User: The target is a DUF5062 domain-containing protein: MKKIKHEAQLLKKALQIGEQYARKRGFATFDEGTSNKVKIECIYRLLVEDKVLVPLAVDKEDGPNMKHKLVLWIHKQLPEGHPLLQD

The starting nanobody, numbered sequentially along its chain, is: QVQLQESGGGLVAAGGSLRLSCAASGNIGFILSMGWYRQAPGKERELVASITFYGKTDYADSVKGRFTISRDNAKNTVYLAMASLKPEDTAVYYCAALVFPRAVPGVDDSGVTTYWGQGTQVTVSS

In silico complex, binder last:
């Protein structure tokens, strides 16, 4: 699997945008103590339910793969020339 | 905002079987996992079994091979099939759910939260 540059910053952005998406869809706000693992699962499931993401195969549905899906989701949405898409 | 309703408890002879049910209702959103805990008099509450939305299960060593957890995601319901019951299984059994709830206007915004049922008594006699 190819590494994506700025993966940590892309994940941070994905969780920020994903939480805003969840709020617009009527979900509660994440507390400060909510782990990234839990946030990733919540956002992943919501995006799959809304058909924004194609679900992982059942045997691949784990924390690292859900994280990677969110990173790719944000990577594809950033406008051309965005700093997180640059080397 | 989320209510858990347990059923299926009762008195059963040693070696017998019971099936517990727990249905979630209310302002659910997503249920991330559900499970069963139990508490016997004078003891701490302990995990019996849990199951994630995607079906991964976890069992206490004391119940492995005798108890089976399952779920019906469409009904937001979890089940515990208990077989080969022993007197030491006597306890109040509590349903628990880890939930990402929908926001409720005027209610404190809790985020991802564990909700608990009121408990159902299981008594195993010899």
């Amino acid at each position: 699997m190819k590494k994506i540059k700025h993966e940590a910053q892309l994940l941070k952005k994905a969780l920020q945008i994903g939480e805003q998406y969840a709020r617009k869809r009527g979900f509660a706000t994440f507390d400060e103590g909510t782990s990234n693992k839990v946030k990733i699962e919540c956002i992943y499931r919501l995006l799959v339910e809304d058909k924004v993401l194609v679900p992982l195969a059942v045997d691949k549905e784990d924390g690292p793969n859900m994280k990677h899906k969110l990173v790719l989701w944000i990577h594809k949405q950033l406008p051309e020339g965005h700093p997180l898409l640059q080397d | 905002q989320v209510q858990l309703q347990e059923s299926g408890g009762g008195l059963v002879a040693a070696g017998g079987s019971l099936r517990l049910s727990c249905a979630a209702s209310g302002n659910i959103g997503f249920i991330l996992s559900m499970g069963w805990y139990r508490q016997a008099p004078g003891k701490e509450r302990e995990l019996v079994a849990s199951i994630t939305f995607y079906g991964k299960t976890d069992y206490a060593d004391s119940v492995k091979g005798r108890f089976t957890i399952s779920r019906d995601n469409a009904k937001n319901t979890v089940y515990l099939a208990m077989a080969s019951l022993k007197p030491e299984d006597t306890a109040v059994y509590y349903c628990a759910a880890l939930v990402f709830p929908r926001a409720v206007p005027g209610v404190d915004d809790s985020g991802v939260t564990t909700y608990w049922g009121q408990g159902t008594q299981v008594t195993v006699s010899s």

Reply: Every structure and binding outcome here is a computed prediction, not a measurement.

User: In the binder's CDR3, G111 grazes target A28, T29 and D31, while V112 rests against target F30 and V38. Tighter or looser binding after G111N/V112Y?

Reply: Much looser, by prediction, with no reliable bound arrangement. Both side chains grow, so crowding is plausible, though neither mutation can be singled out.

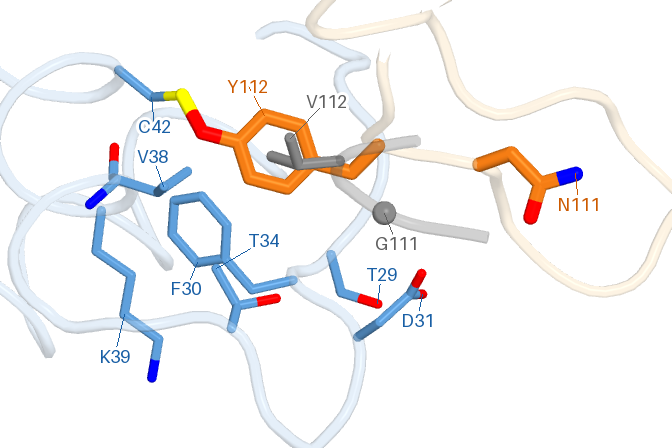
G111N/V112Y is shown near target T29, F30, D31 and V38, with old side chains gray, new ones orange and target residues blue. Here and below, any dashes link polar atoms that lie close in one sampled model; the text counts only contacts that most of the models share.

User: G29 in CDR1 just brushes target F27. Does G29Y leave binding intact?

Reply: No, predicted binding falls sharply, and the binder's placement becomes uncertain. There may be no room for a ring, or the loop may need glycine's backbone freedom.

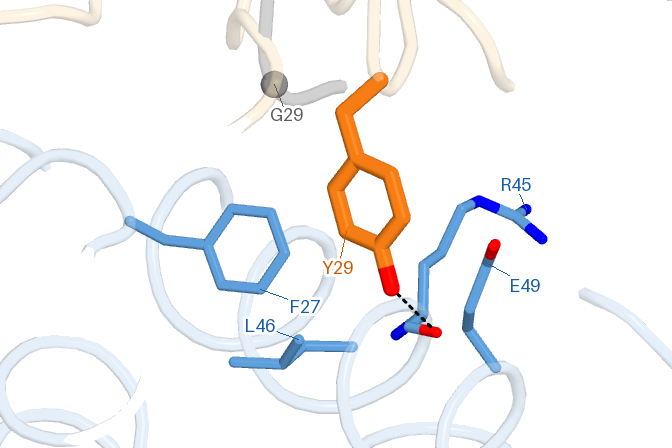
G29Y is shown with target F27, R45, L46 and E49.

User: L32 in CDR1 contacts target E41 and C42, and F53 in CDR2 lies against target R45. I'm deciding whether to order L32M/F53L. Does it bind better or worse than the template, the best design so far?

Reply: Worse; modelled binding drops, and no dependable complex emerges. Leucine cannot offer arginine an aromatic face, and flexible methionine may fit less snugly; either could be responsible.

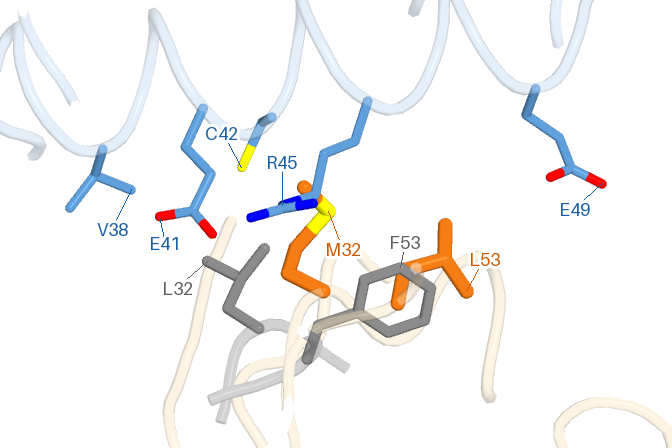
L32M/F53L appears beside target E41, C42 and R45.

User: Y54 in CDR2 touches target E61. P101 in CDR3 sits against target A28, their backbones hydrogen-bonded. Does Y54N/P101Y impair binding?

Reply: Yes, binding is predicted to suffer. The new contacts are uncertain, so the loss could reflect the smaller side chain at 54, the bulkier one at 101, or both.

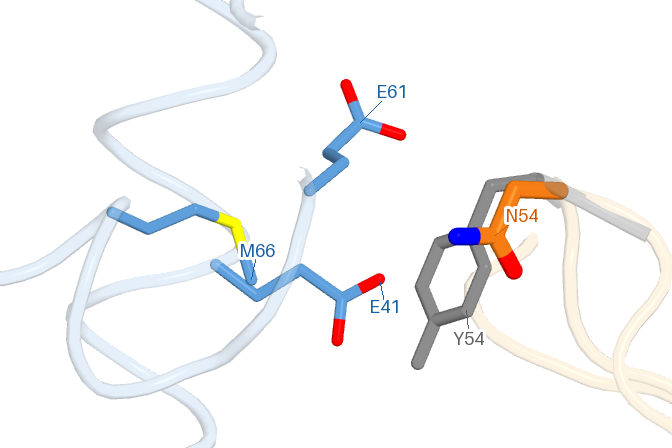
Y54N is drawn with target E41, E61 and M66.

User: R102 in CDR3 leans on target F27 and hydrogen-bonds to the backbone of target R25, close to that residue's positive charge. Tighter or looser after R102P?

Reply: Looser in the prediction, without a trustworthy placement. Proline removes the like-charge pairing, but it cannot donate that hydrogen bond and restricts the backbone, which probably costs more.

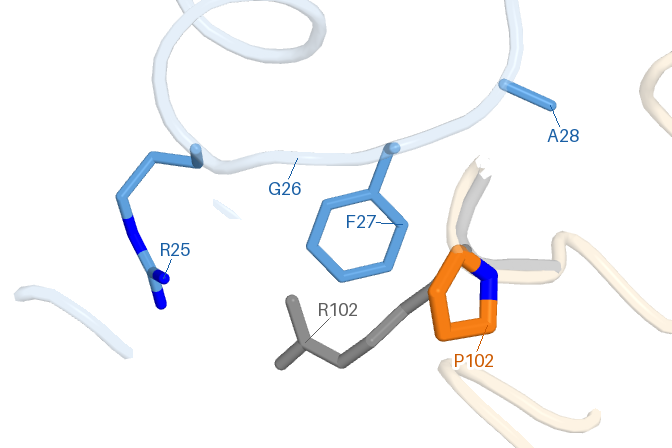
R102P is shown alongside target R25, G26, F27 and A28.

User: F100 in CDR3 nestles among target F27, F30 and C42. Does F100M leave binding intact?

Reply: No, it weakens computed binding and leaves the geometry unresolved. Methionine is hydrophobic too, so this aromatic patch seems to prefer a flat, rigid ring.

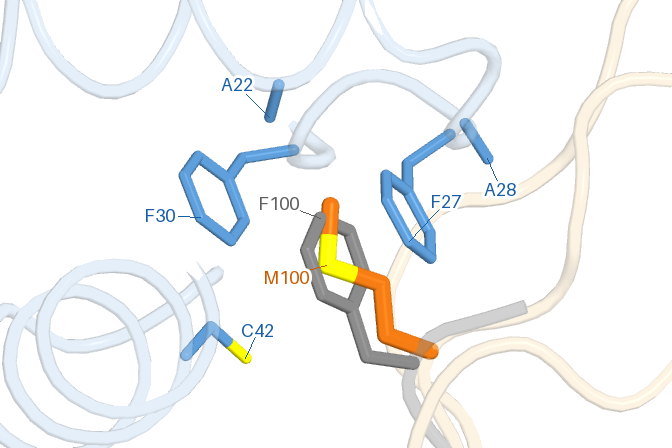
F100M appears among target A22, F27, F30 and C42.

User: Y54K/F100L replaces the binder's ring on target E61 and its ring on target F27, F30 and C42. Is this variant better or worse than the template?

Reply: Worse; expected binding drops, with no clear bound position. Lysine could in principle pair with target E61, but any such benefit apparently fails to offset losing the rings.

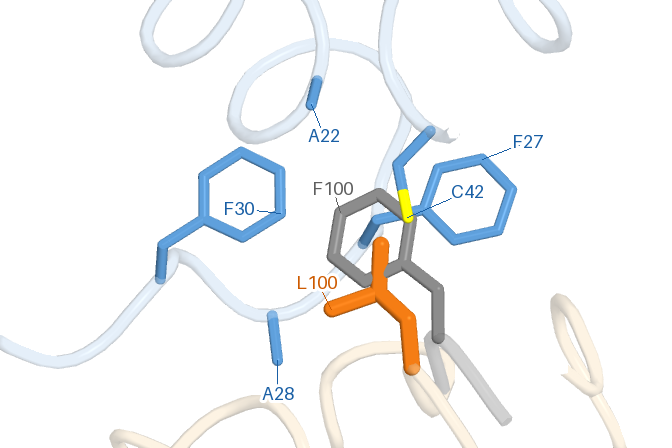
F100L is drawn against target A22, F27, F30 and C42.

User: Binder P101 has its packing and backbone bond with target A28, while S110 in CDR3 hardly reaches target T29 and D31. Tighter or looser after P101N/S110K?

Reply: Much tighter, as predicted structures rank it, and this becomes the template. N101 keeps the backbone bond but gives up the packing, and K110 settles against target D31. In the binder's other loops, L32 and Y54 gain contact with target R45, and T52 hydrogen-bonds to target E61. A positive charge near aspartate may help, as may freeing the loop from proline, but their contributions cannot be separated.

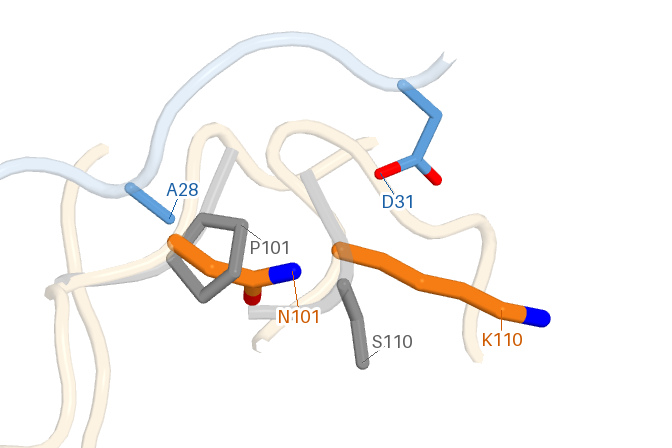
P101N/S110K is shown with target A28 and D31.

User: The binder's own F30, in CDR1, touches target F27, R45, L46 and E49. Does F30I leave binding intact?

Reply: Yes, and predicted binding improves, so F30I joins the template. I30 keeps target F27, R45 and L46 but no longer reaches E49. A compact, branched side chain may fit the nonpolar surface without pressing on that carboxylate.

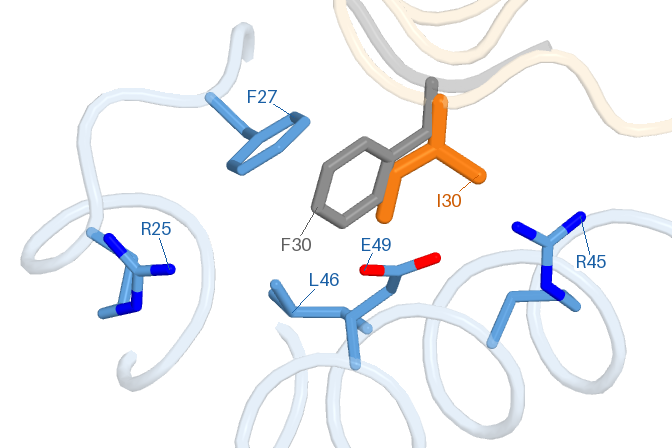
F30I appears beside target F27, R45, L46 and E49.

User: The backbone of I31 in CDR1 hydrogen-bonds to target R45, and binder G111 now shares a backbone hydrogen bond with target T29. If I order I31Y/G111S, should I expect better or worse binding?

Reply: Worse, according to the prediction. Both bonds disappear: Y31 only skims target R45, while S111 contacts target A28 and F30 and bonds to the target's D31 backbone. Binder Y54 also loses a contact with target P55. The new interactions seem a poor trade for the backbone bonds, though either mutation could be the cause.

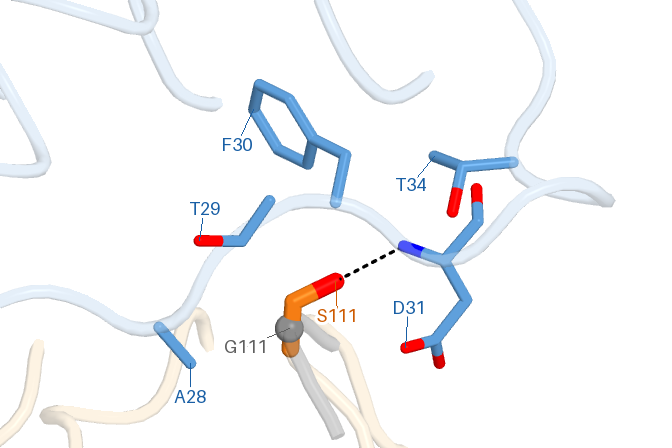
G111S is drawn with target A28, T29, F30 and D31.

User: Binder I30 lies against target F27, R45 and L46, and binder R102 also rests on that F27. Does I30E/R102W impair binding?

Reply: Yes, modelled binding is severely impaired, and no credible complex remains. Burying glutamate against nonpolar residues is probably costly even near an arginine, and tryptophan may be too bulky.

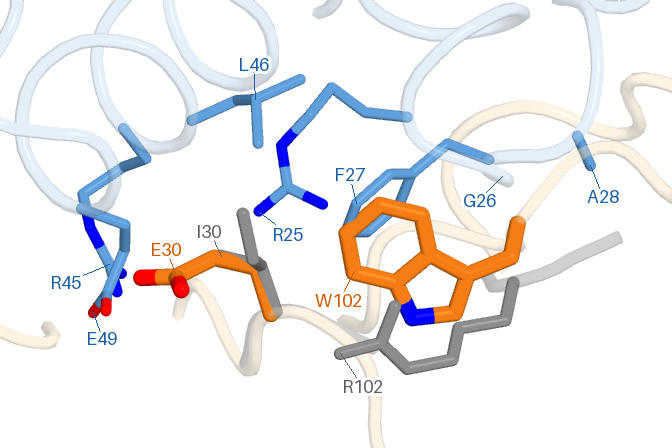
I30E/R102W is overlaid on the template's pose, near target R25, F27, R45 and L46.

User: Binder L32 now meets target E41, C42 and R45. Tighter or looser after L32I?

Reply: Neither, really; predicted binding is about the same, and the template keeps leucine. I32 touches the same residues, and binder V112 picks up target C42. The site appears to accept either shape at this size.

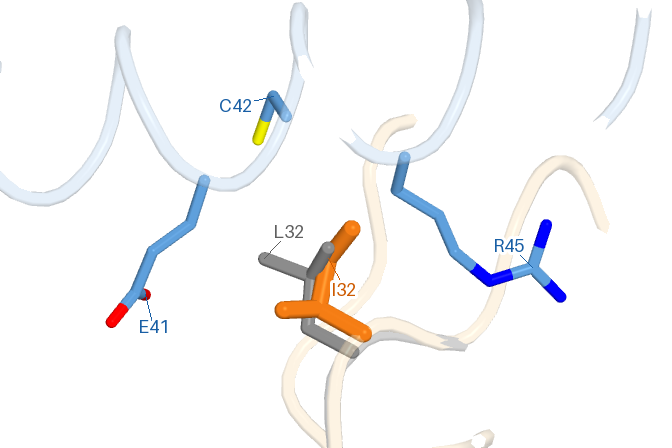
L32I is shown against target E41, C42 and R45.

User: In CDR3, D108 has no consistent target contact, and D109 only grazes target A28 and D31. Does D108P/D109V leave binding intact?

Reply: Yes, and it improves computed binding, so both mutations enter the template. V109 sits against target A28, while P108 still lacks a steady partner. The gain could come from that packing, from less negative charge near target D31, or from proline stiffening the loop.

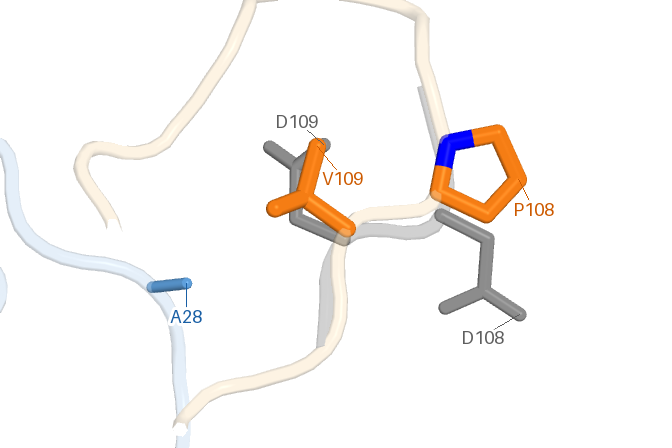
D108P/D109V appears with target A28.

User: Binder F100 now contacts target A22, F27, F30 and C42, with binder R102 also on F27. Would F100L/R102Q bind better or worse than the template?

Reply: Far worse; predicted binding drops steeply. L100 loses target A22 but keeps the rest, Q102 still touches target F27, and binder L32 loses target E41. Leucine probably underfills the patch, although glutamine may share the blame.

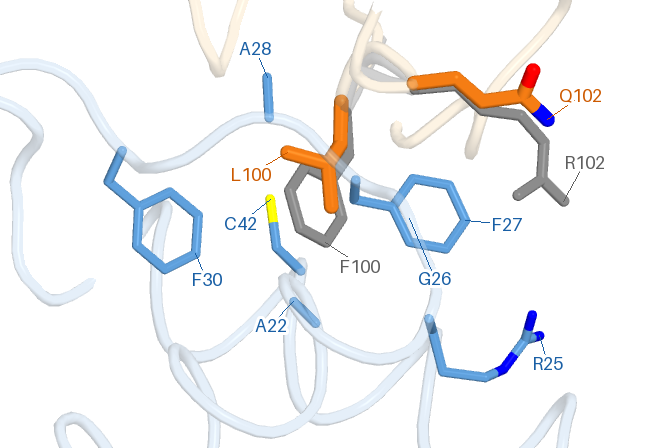
F100L/R102Q is drawn among target A22, F27, F30 and C42.

User: Does F100R alone, replacing that same ring on target A22, F27, F30 and C42, impair binding?

Reply: Yes, expected binding is impaired. R100 forms a salt bridge with target E19, hydrogen-bonds to the target's A28 backbone and retains all the packing partners except A22. Binder K56 also reaches target E61, but binder L32 and R102 lose target E41 and F27, respectively. The added polar bonds apparently cannot replace a well-fitted ring in hydrophobic surroundings.

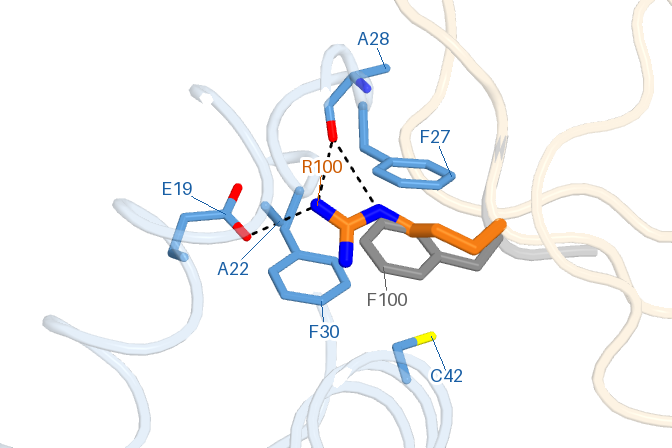
F100R is shown with target E19, F27, A28, F30 and C42.

User: Binder Y54 spans target R45 and E61, and binder R102 lies on target F27. Tighter or looser after Y54L/R102T?

Reply: Much looser, by prediction. L54 keeps target E61 but loses R45, while T102 still meets target F27. Losing an aromatic contact with arginine is a plausible cause, but shortening residue 102 may matter too.

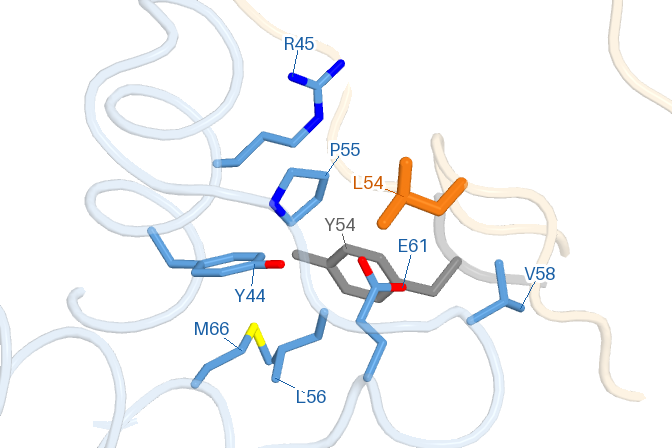
Y54L appears near target R45, P55, V58 and E61.

User: Which design comes out best overall?

Reply: The one carrying F30I/P101N/D108P/D109V/S110K, which has a confidently modelled interface and is predicted to bind far better than the start: QVQLQESGGGLVAAGGSLRLSCAASGNIGIILSMGWYRQAPGKERELVASITFYGKTDYADSVKGRFTISRDNAKNTVYLAMASLKPEDTAVYYCAALVFNRAVPGVPVKGVTTYWGQGTQVTVSS

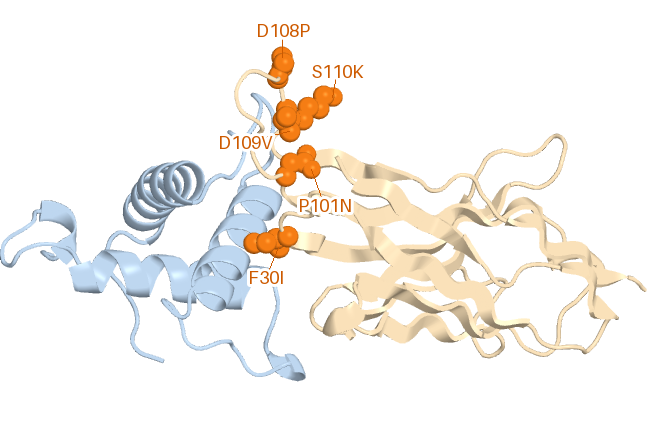
The whole final complex shows the target in pale blue and the binder in pale orange, with side chains that differ from the start as orange spheres.

User: What does this target want from a binder?

Reply: The predictions favor closely fitted hydrophobic side chains over target F27, F30, C42 and L46. On the binder, that means phenylalanine at 100, isoleucine over phenylalanine at 30, and leucine or isoleucine at 32, with V112 covering target F30 and V38. The binder's F53 and Y54 rings lie against target R45, and its R102 against target F27. These seem worth keeping, though most of that evidence comes from paired mutations.

They also favor preserving the backbone hydrogen bonds from binder N101, A103 and G111 to target A28, G26 and T29, respectively, and from binder I31 to target R45. In CDR3, N101 with K110 and P108 with V109 are supported as pairs, putting a positive charge by target D31 and a small hydrophobe on target A28.

They argue against bulk at binder G29, replacing the F100 ring and proline at 102. Less certainly, they also disfavor enlarging binder G111 or placing a negative charge at binder position 30.